Mutating an antibody Fv against the TusC homolog of Aliivibrio fischeri

The target is the TusC homolog, a small protein from Aliivibrio fischeri. Its site is a mostly helical surface, with hydrophobic side chains bordered by charged ones, many of them acidic.

Target sequence: MNRLGFVFQSAPHSTSKGREGLDAILAASAYSEDIQIFFIGDGVLQLLKNQEPEKILSRDYISGFKMLELYDLEEIFVCQNAMGNRGIKEEYLLIDVDSISNKDINEKLSQCDQIMVF

Starting Fv: VH: EVQLVESGGGLVKPGGSLRLSCAASGFTFSRYVMHWVRQTPEKRLEWVATINQNGKHTYFPDSVKGRFTISRDNAKNSLYLQMNSLRAEDTAVYYCARGLRNELGGVVLAMGVWGQGTTVTVSS VL: DIVMTQTPLSLSVTPGQPASISCKSSQRLSLGENIQYLNWYLQKPGQSPQLLIYYASNRASGVPDRFSGSGSGTDFTLKISRVEAEDVGVYYCMQSIQFPFTFGGGTKVEIK

Computed backbone of the complex, before any changes:
Amino acid sequence: MNRLGFVFQSAPHSTSKGREGLDAILAASAYSEDIQIFFIGDGVLQLLKNQEPEKILSRDYISGFKMLELYDLEEIFVCQNAMGNRGIKEEYLLIDVDSISNKDINEKLSQCDQIMVF
Amino acid sequence: EVQLVESGGGLVKPGGSLRLSCAASGFTFSRYVMHWVRQTPEKRLEWVATINQNGKHTYFPDSVKGRFTISRDNAKNSLYLQMNSLRAEDTAVYYCARGLRNELGGVVLAMGVWGQGTTVTVSS
Amino acid sequence: DIVMTQTPLSLSVTPGQPASISCKSSQRLSLGENIQYLNWYLQKPGQSPQLLIYYASNRASGVPDRFSGSGSGTDFTLKISRVEAEDVGVYYCMQSIQFPFTFGGGTKVEIK
């Protein structure tokens, strides 16, 4: 009944928003089993494998998205257009996701009781 | 009432293999992240492996990655650790550990329940 | 890897007196302001470890309220308000913010 949507739209490392979003999801998982996570726009970059560790301030932060796999969080979605526009294939990503259309994303977000954007 | 019982430890030569088992009872096994943690003769605790609730995702430190495999059979309430290419430094007491869920049912990444351990000795 | 440093290495306490154990991490154990990913375990003589405190300050089920945890960032403390004979053993901290999960070297608590 209390469906929470978490939307990542910012690139990694240019702001603290990605890290704040991951922190919020893990905190919310303590009281909700109905969580949907969306990566749109530049947010899809947050999930890329093999980021250069010496050149990023939050290398361990990005690998922290793998922790989502331990929290029973299976509804993780990426925008097909955002992936395609950036030449990103699902095999480049740290975790398993569902690549879905903008229409499907909008429909799923309309069903969330609360939406938080990062 | 919650119990974890390890078995399969023993003496093995370097390069050998062992398979550890952990029998779980008293809780809904499939709802919990499971871990293996070992305690060395010097009494240091070392994390060895983690497996998620449905067994799809597994995690290891570099020291055992490629040599150890973790698996679970949720129908049999059992957790396993396959250890290959064993080395002297793998000598330890191996504990099966269950993750934790808080009062609201949320996942907590801490080892909430530990078994009694099974001893693995790797020696010529 | 995150290094977890515990002090003191051992502690002798008169029954009924307080005890305090420090755990310092080489990196922050928080992503933001919500959770501190630091856990405490006690291993009593001849037993397997048992969880005392999770996420810095939450007592595990069945743990007496004389145990309390505090701290944030890189500095964490476990306190026992009045040590009892059953509290003897080795105390370990552990971080669960990232792989590999790592433990402190332990603090042995004894009764004098």

Every structure and outcome here is a model's prediction, and none comes from experiment. HC and LC mark the binder's heavy and light chains, each numbered sequentially rather than by an antibody scheme. Each design is made from the best so far, the incumbent, and compared with it.

Swapping in HC K56H + LC Q27M + LC F99W leaves predicted binding about the same. In CDR-L3, tryptophan covers target M67 and L70 as phenylalanine does, suggesting room for either ring. LC M27 settles against target D60, while HC H56 has no steady partner. Elsewhere, the salt bridge from HC R101 to target D72 is lost. The starting Fv remains the incumbent.

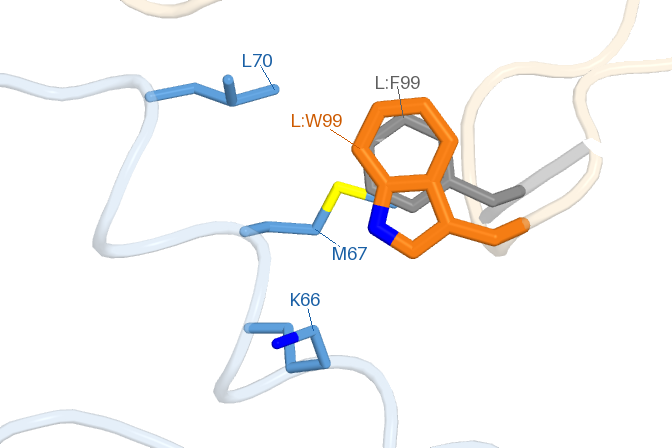
LC F99W beside target K66, M67 and L70, with the old side chain gray, the new one orange and target residues blue. In every panel, a dashed line is a polar contact in that particular model; the discussion ignores those that don't recur across predictions.

Per the model, HC H57Y + HC V107L + LC F99L probably leaves recognition intact. The CDR-H2 tyrosine keeps the contact with target E69 and adds a hydrogen bond to target D96. HC L107 rests on target Y71 as valine does, but LC L99 no longer reaches target L70, and HC Q53 and HC R101 lose target D72. The mutations are not kept.

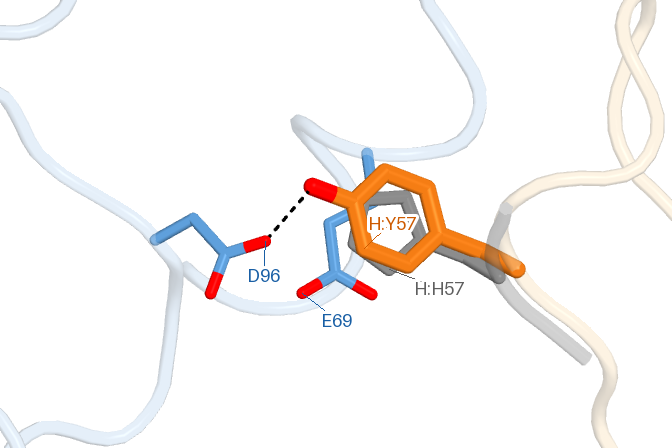
HC H57Y with target E69 and D96.

The binder with HC V33Y + LC Y55V + LC I97W is a far weaker predicted hit and is discarded. In the incumbent, HC V33 lies against target L70, LC Y55 hydrogen-bonds to target Y71, and LC I97 grazes target M67. The model cannot place the mutant reliably, so crowding by the larger rings and loss of the hydrogen bond are only possible explanations.

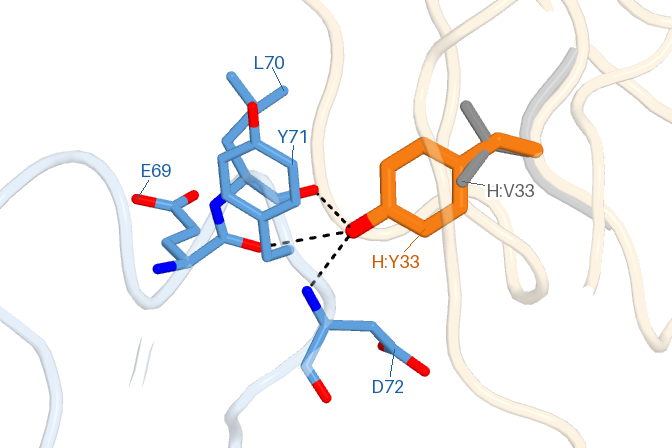
HC V33Y near target E69, L70, Y71 and D72, with the old binder superimposed on the new pose.

In predicted binding, the HC G106K + HC L109V + LC Q98G variant is improved, and it becomes the incumbent. Where the CDR-H3 glycine only brushes the surface, lysine lies along target S29, A30 and Y31 and forms a salt bridge with target E33. Its long hydrocarbon stem and positive tip plausibly suit this patch, though its effect is not isolated. HC V109 retains leucine's contacts with target M67, L70 and Y71, and LC position 98 stays peripheral.

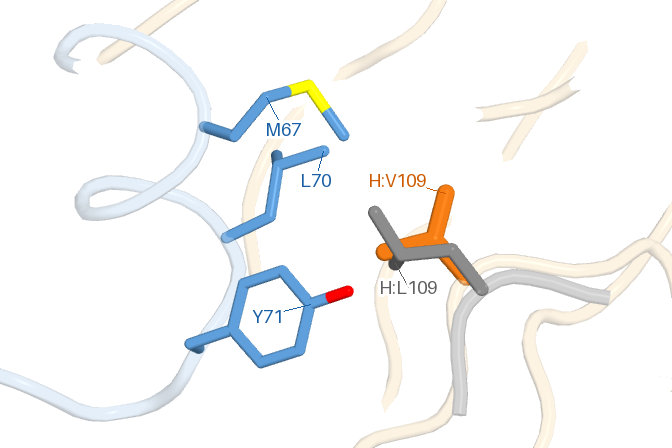
HC L109V with target M67, L70 and Y71.

If LC G32N is made, the Fv is expected to bind about equally well. Asparagine preserves this CDR-L1 position's backbone hydrogen bond to target D23 and adds packing against target E20 and D23. The extra contact brings no evident benefit, and the incumbent stands.

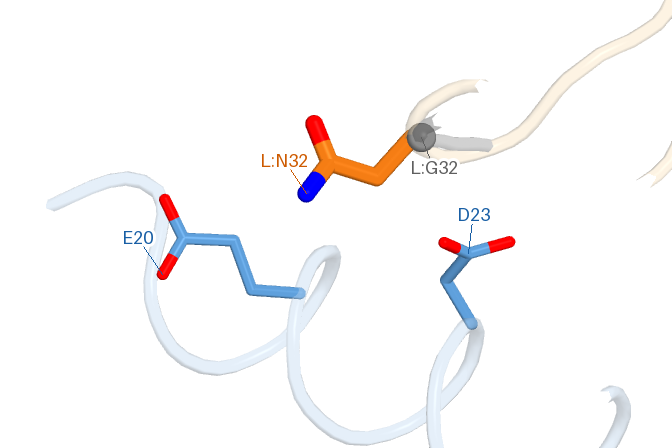
LC G32N with target E20 and D23.

Introducing LC S30D + LC L31Y + LC G32S gives a stronger predicted binder, and all three mutations carry forward. LC position 30, previously unengaged, bonds through its backbone to target R59. LC Y31 keeps leucine's contacts with target L22 and D23, extends to target R19, L26 and Y61, and makes backbone hydrogen bonds to target R19 and R59. LC S32 trades glycine's backbone bond for packing against target E20 and D23. The loop as a whole may be better seated.

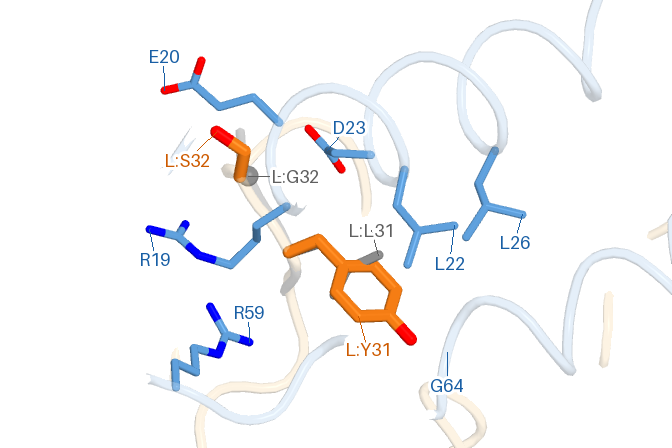
LC L31Y and LC G32S among target R19, E20, L22, D23, L26 and R59.

The model predicts that HC Q53F + HC N102I + LC E33N greatly impairs recognition, so the incumbent stays. HC Q53 hydrogen-bonds to target D72 and the backbone of target L70, and HC N102 to the backbone of target A30. Their nonpolar replacements cannot do this: phenylalanine merely leans on target D72, and isoleucine has no lasting contact. These losses probably outweigh the new contact between LC N33 and target A27.

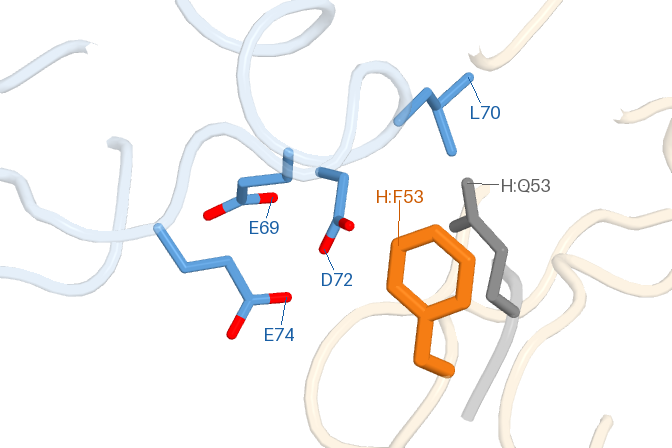
HC Q53F with target E69, L70, D72 and E74.

The binder carrying HC Q53H + HC N102D + LC N34S is a weaker predicted hit and is set aside. Histidine keeps the bond to target D72 but not to the target L70 backbone. Aspartate, lacking asparagine's amide donor, loses the bond to target A30. LC S34 still hydrogen-bonds to target D23, but gives up asparagine's backbone bond there and its packing against target D23 and A27.

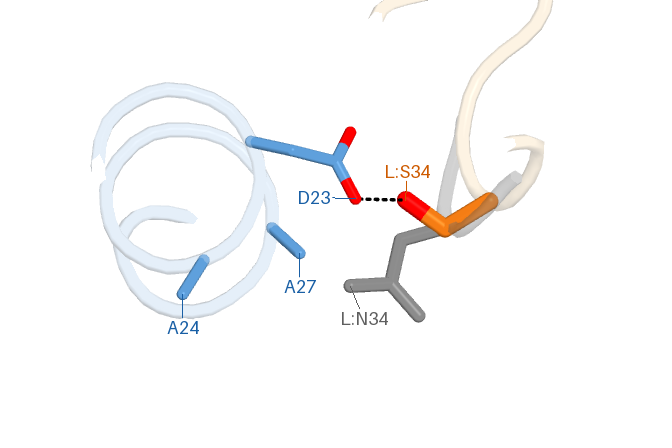
LC N34S with target D23, A24 and A27.

Modelled binding of the HC N52Y + LC R28D + LC S32N variant is severely impaired, and the incumbent holds. Before mutation, HC N52 skims target E69 and L70, LC R28 sits by the like-charged target R59, and LC S32 touches target E20 and D23. The charge reversal looks favorable on paper, while tyrosine might be too bulky, but no dependable structure emerges to reveal the cause.

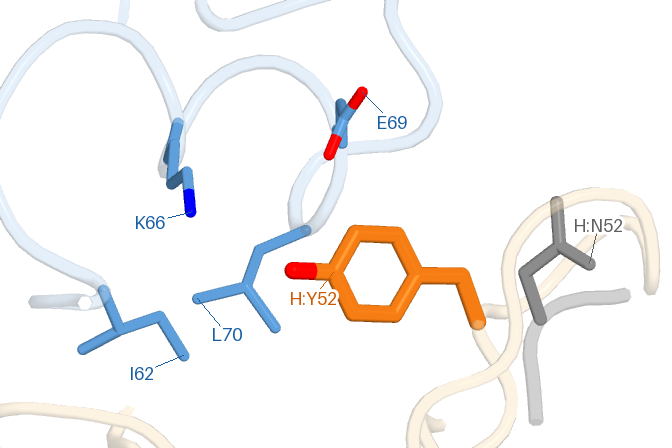
HC N52Y with target I62, K66, E69 and L70.

If LC N34S is made alone, the Fv is predicted to bind slightly better, and this design becomes the incumbent. Serine again keeps a hydrogen bond to target D23 while shedding asparagine's other contacts, so the contacts do not explain the gain. The result does suggest that the earlier setback involving this mutation came from HC Q53H, HC N102D or both.

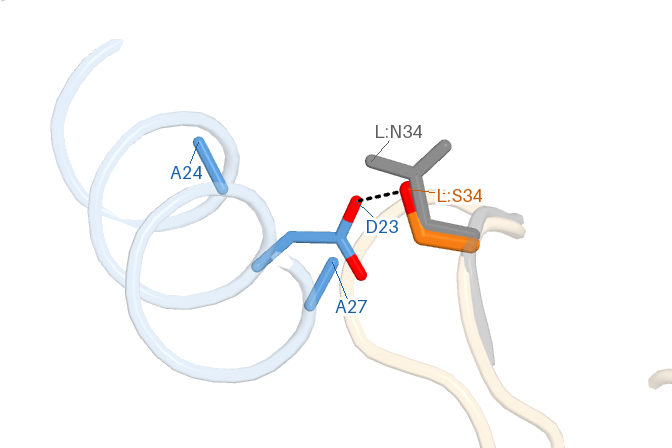
LC N34S beside target D23, A24 and A27.

Swapping in HC Y59R + LC D30Y + LC S32V leaves a far weaker predicted binder, which is dropped. HC Y59 hydrogen-bonds to target E69 and covers target L70. Arginine forms a salt bridge with the former but abandons the latter and approaches target K66, where repulsion is plausible. LC Y30 loses the backbone bond to target R59, and LC V32, now against target D23 and A27, loses serine's backbone bond to target D23. Any of these changes could contribute.

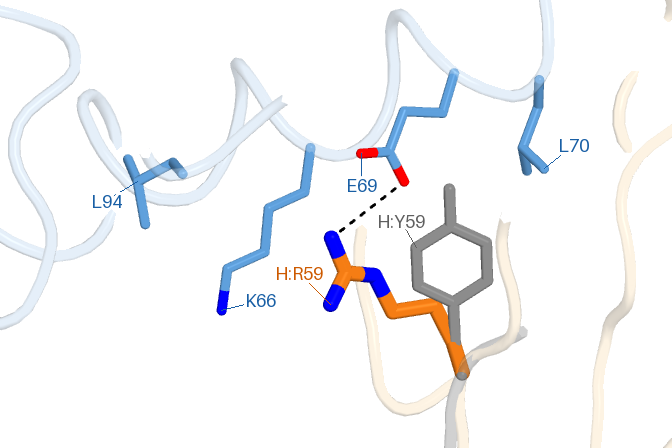
HC Y59R with target K66, E69, L70 and L94.

Per the model, LC Y31L probably leaves recognition unchanged, and tyrosine is retained. Leucine gives up target L26, Y61 and G64, yet keeps the packing against target L22 and D23 and the backbone bonds to target R19 and R59. The earlier CDR-L1 gain therefore seems not to depend on the aromatic ring.

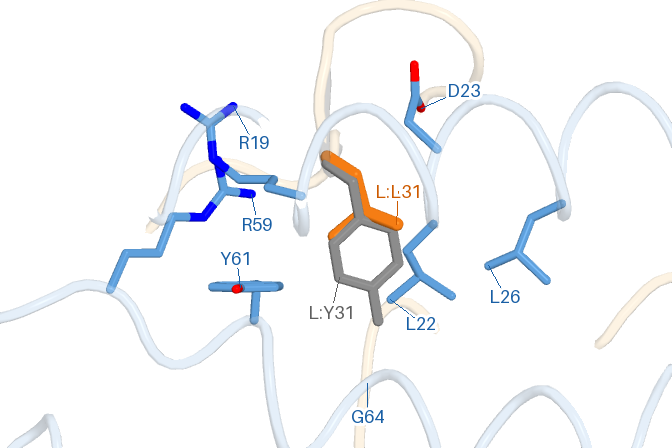
LC Y31L among target R19, L22, D23, L26, R59, Y61 and G64.

With LC F99I, the binder is a slightly weaker predicted hit, so phenylalanine stays. Isoleucine touches target M67 but misses target L70, which the aromatic rings reach. That reach may help only modestly, since leucine also lacks it and is tolerated alongside other mutations.

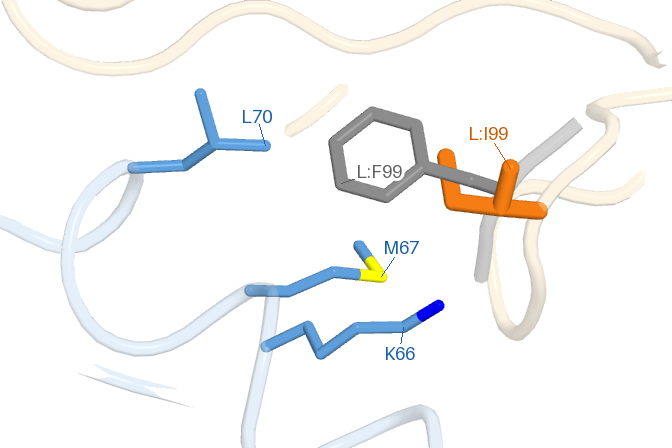
LC F99I with target K66, M67 and L70.

In computed binding, the LC E33H + LC S34R + LC Y55W variant is slightly impaired and is not adopted. LC position 33 remains marginal. Arginine replaces serine's hydrogen bond to target D23 with a salt bridge and broader packing, while tryptophan touches target A30 and forfeits the hydrogen bond to target Y71. That loss, with reduced packing by HC K106, may offset the new charge pair.

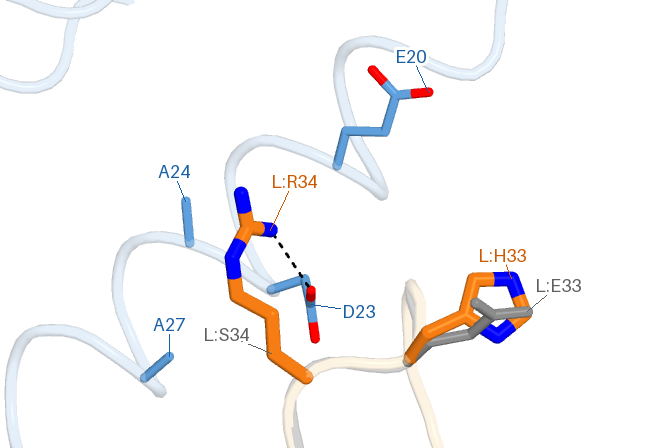
LC S34R and LC E33H with target E20, D23, A24 and A27.

The best design overall carries HC G106K + HC L109V + LC S30D + LC L31Y + LC G32S + LC N34S + LC Q98G. It is predicted to bind far better than the starting Fv, through a confidently modelled interface.

Final Fv: VH: EVQLVESGGGLVKPGGSLRLSCAASGFTFSRYVMHWVRQTPEKRLEWVATINQNGKHTYFPDSVKGRFTISRDNAKNSLYLQMNSLRAEDTAVYYCARGLRNELGKVVVAMGVWGQGTTVTVSS VL: DIVMTQTPLSLSVTPGQPASISCKSSQRLDYSESIQYLNWYLQKPGQSPQLLIYYASNRASGVPDRFSGSGSGTDFTLKISRVEAEDVGVYYCMQSIGFPFTFGGGTKVEIK

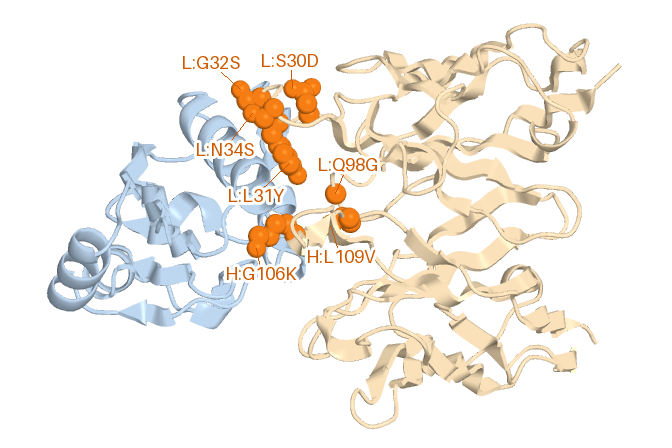
The final complex, with the target pale blue, the binder pale orange and side chains that differ from the start as orange spheres.

The predictions favor a binder that covers target M67, L70 and Y71 with hydrophobic side chains: valine at HC 33, valine or leucine at HC 107 and 109, and aromatic rings at HC 59, LC 99 and LC 101. Around this center they favor hydrogen-bonding groups, namely the amides of HC Q53 and HC N102 and the hydroxyls of HC Y59 and LC Y55. Positive charges meet the acidic rim, with HC R101 at target D72 and HC K106 at target E33. CDR-L1 fares best with backbone bonds to target R19, D23 and R59, tyrosine or leucine at LC 31, and small polar residues at LC 32 and 34.

The predictions disfavor replacing the amides at HC 53 and 102, placing large rings at HC 33 or 52, and bringing arginine close to target K66. Each of these cautions rests on mutations made in combination, so it marks a likely risk rather than an established cause.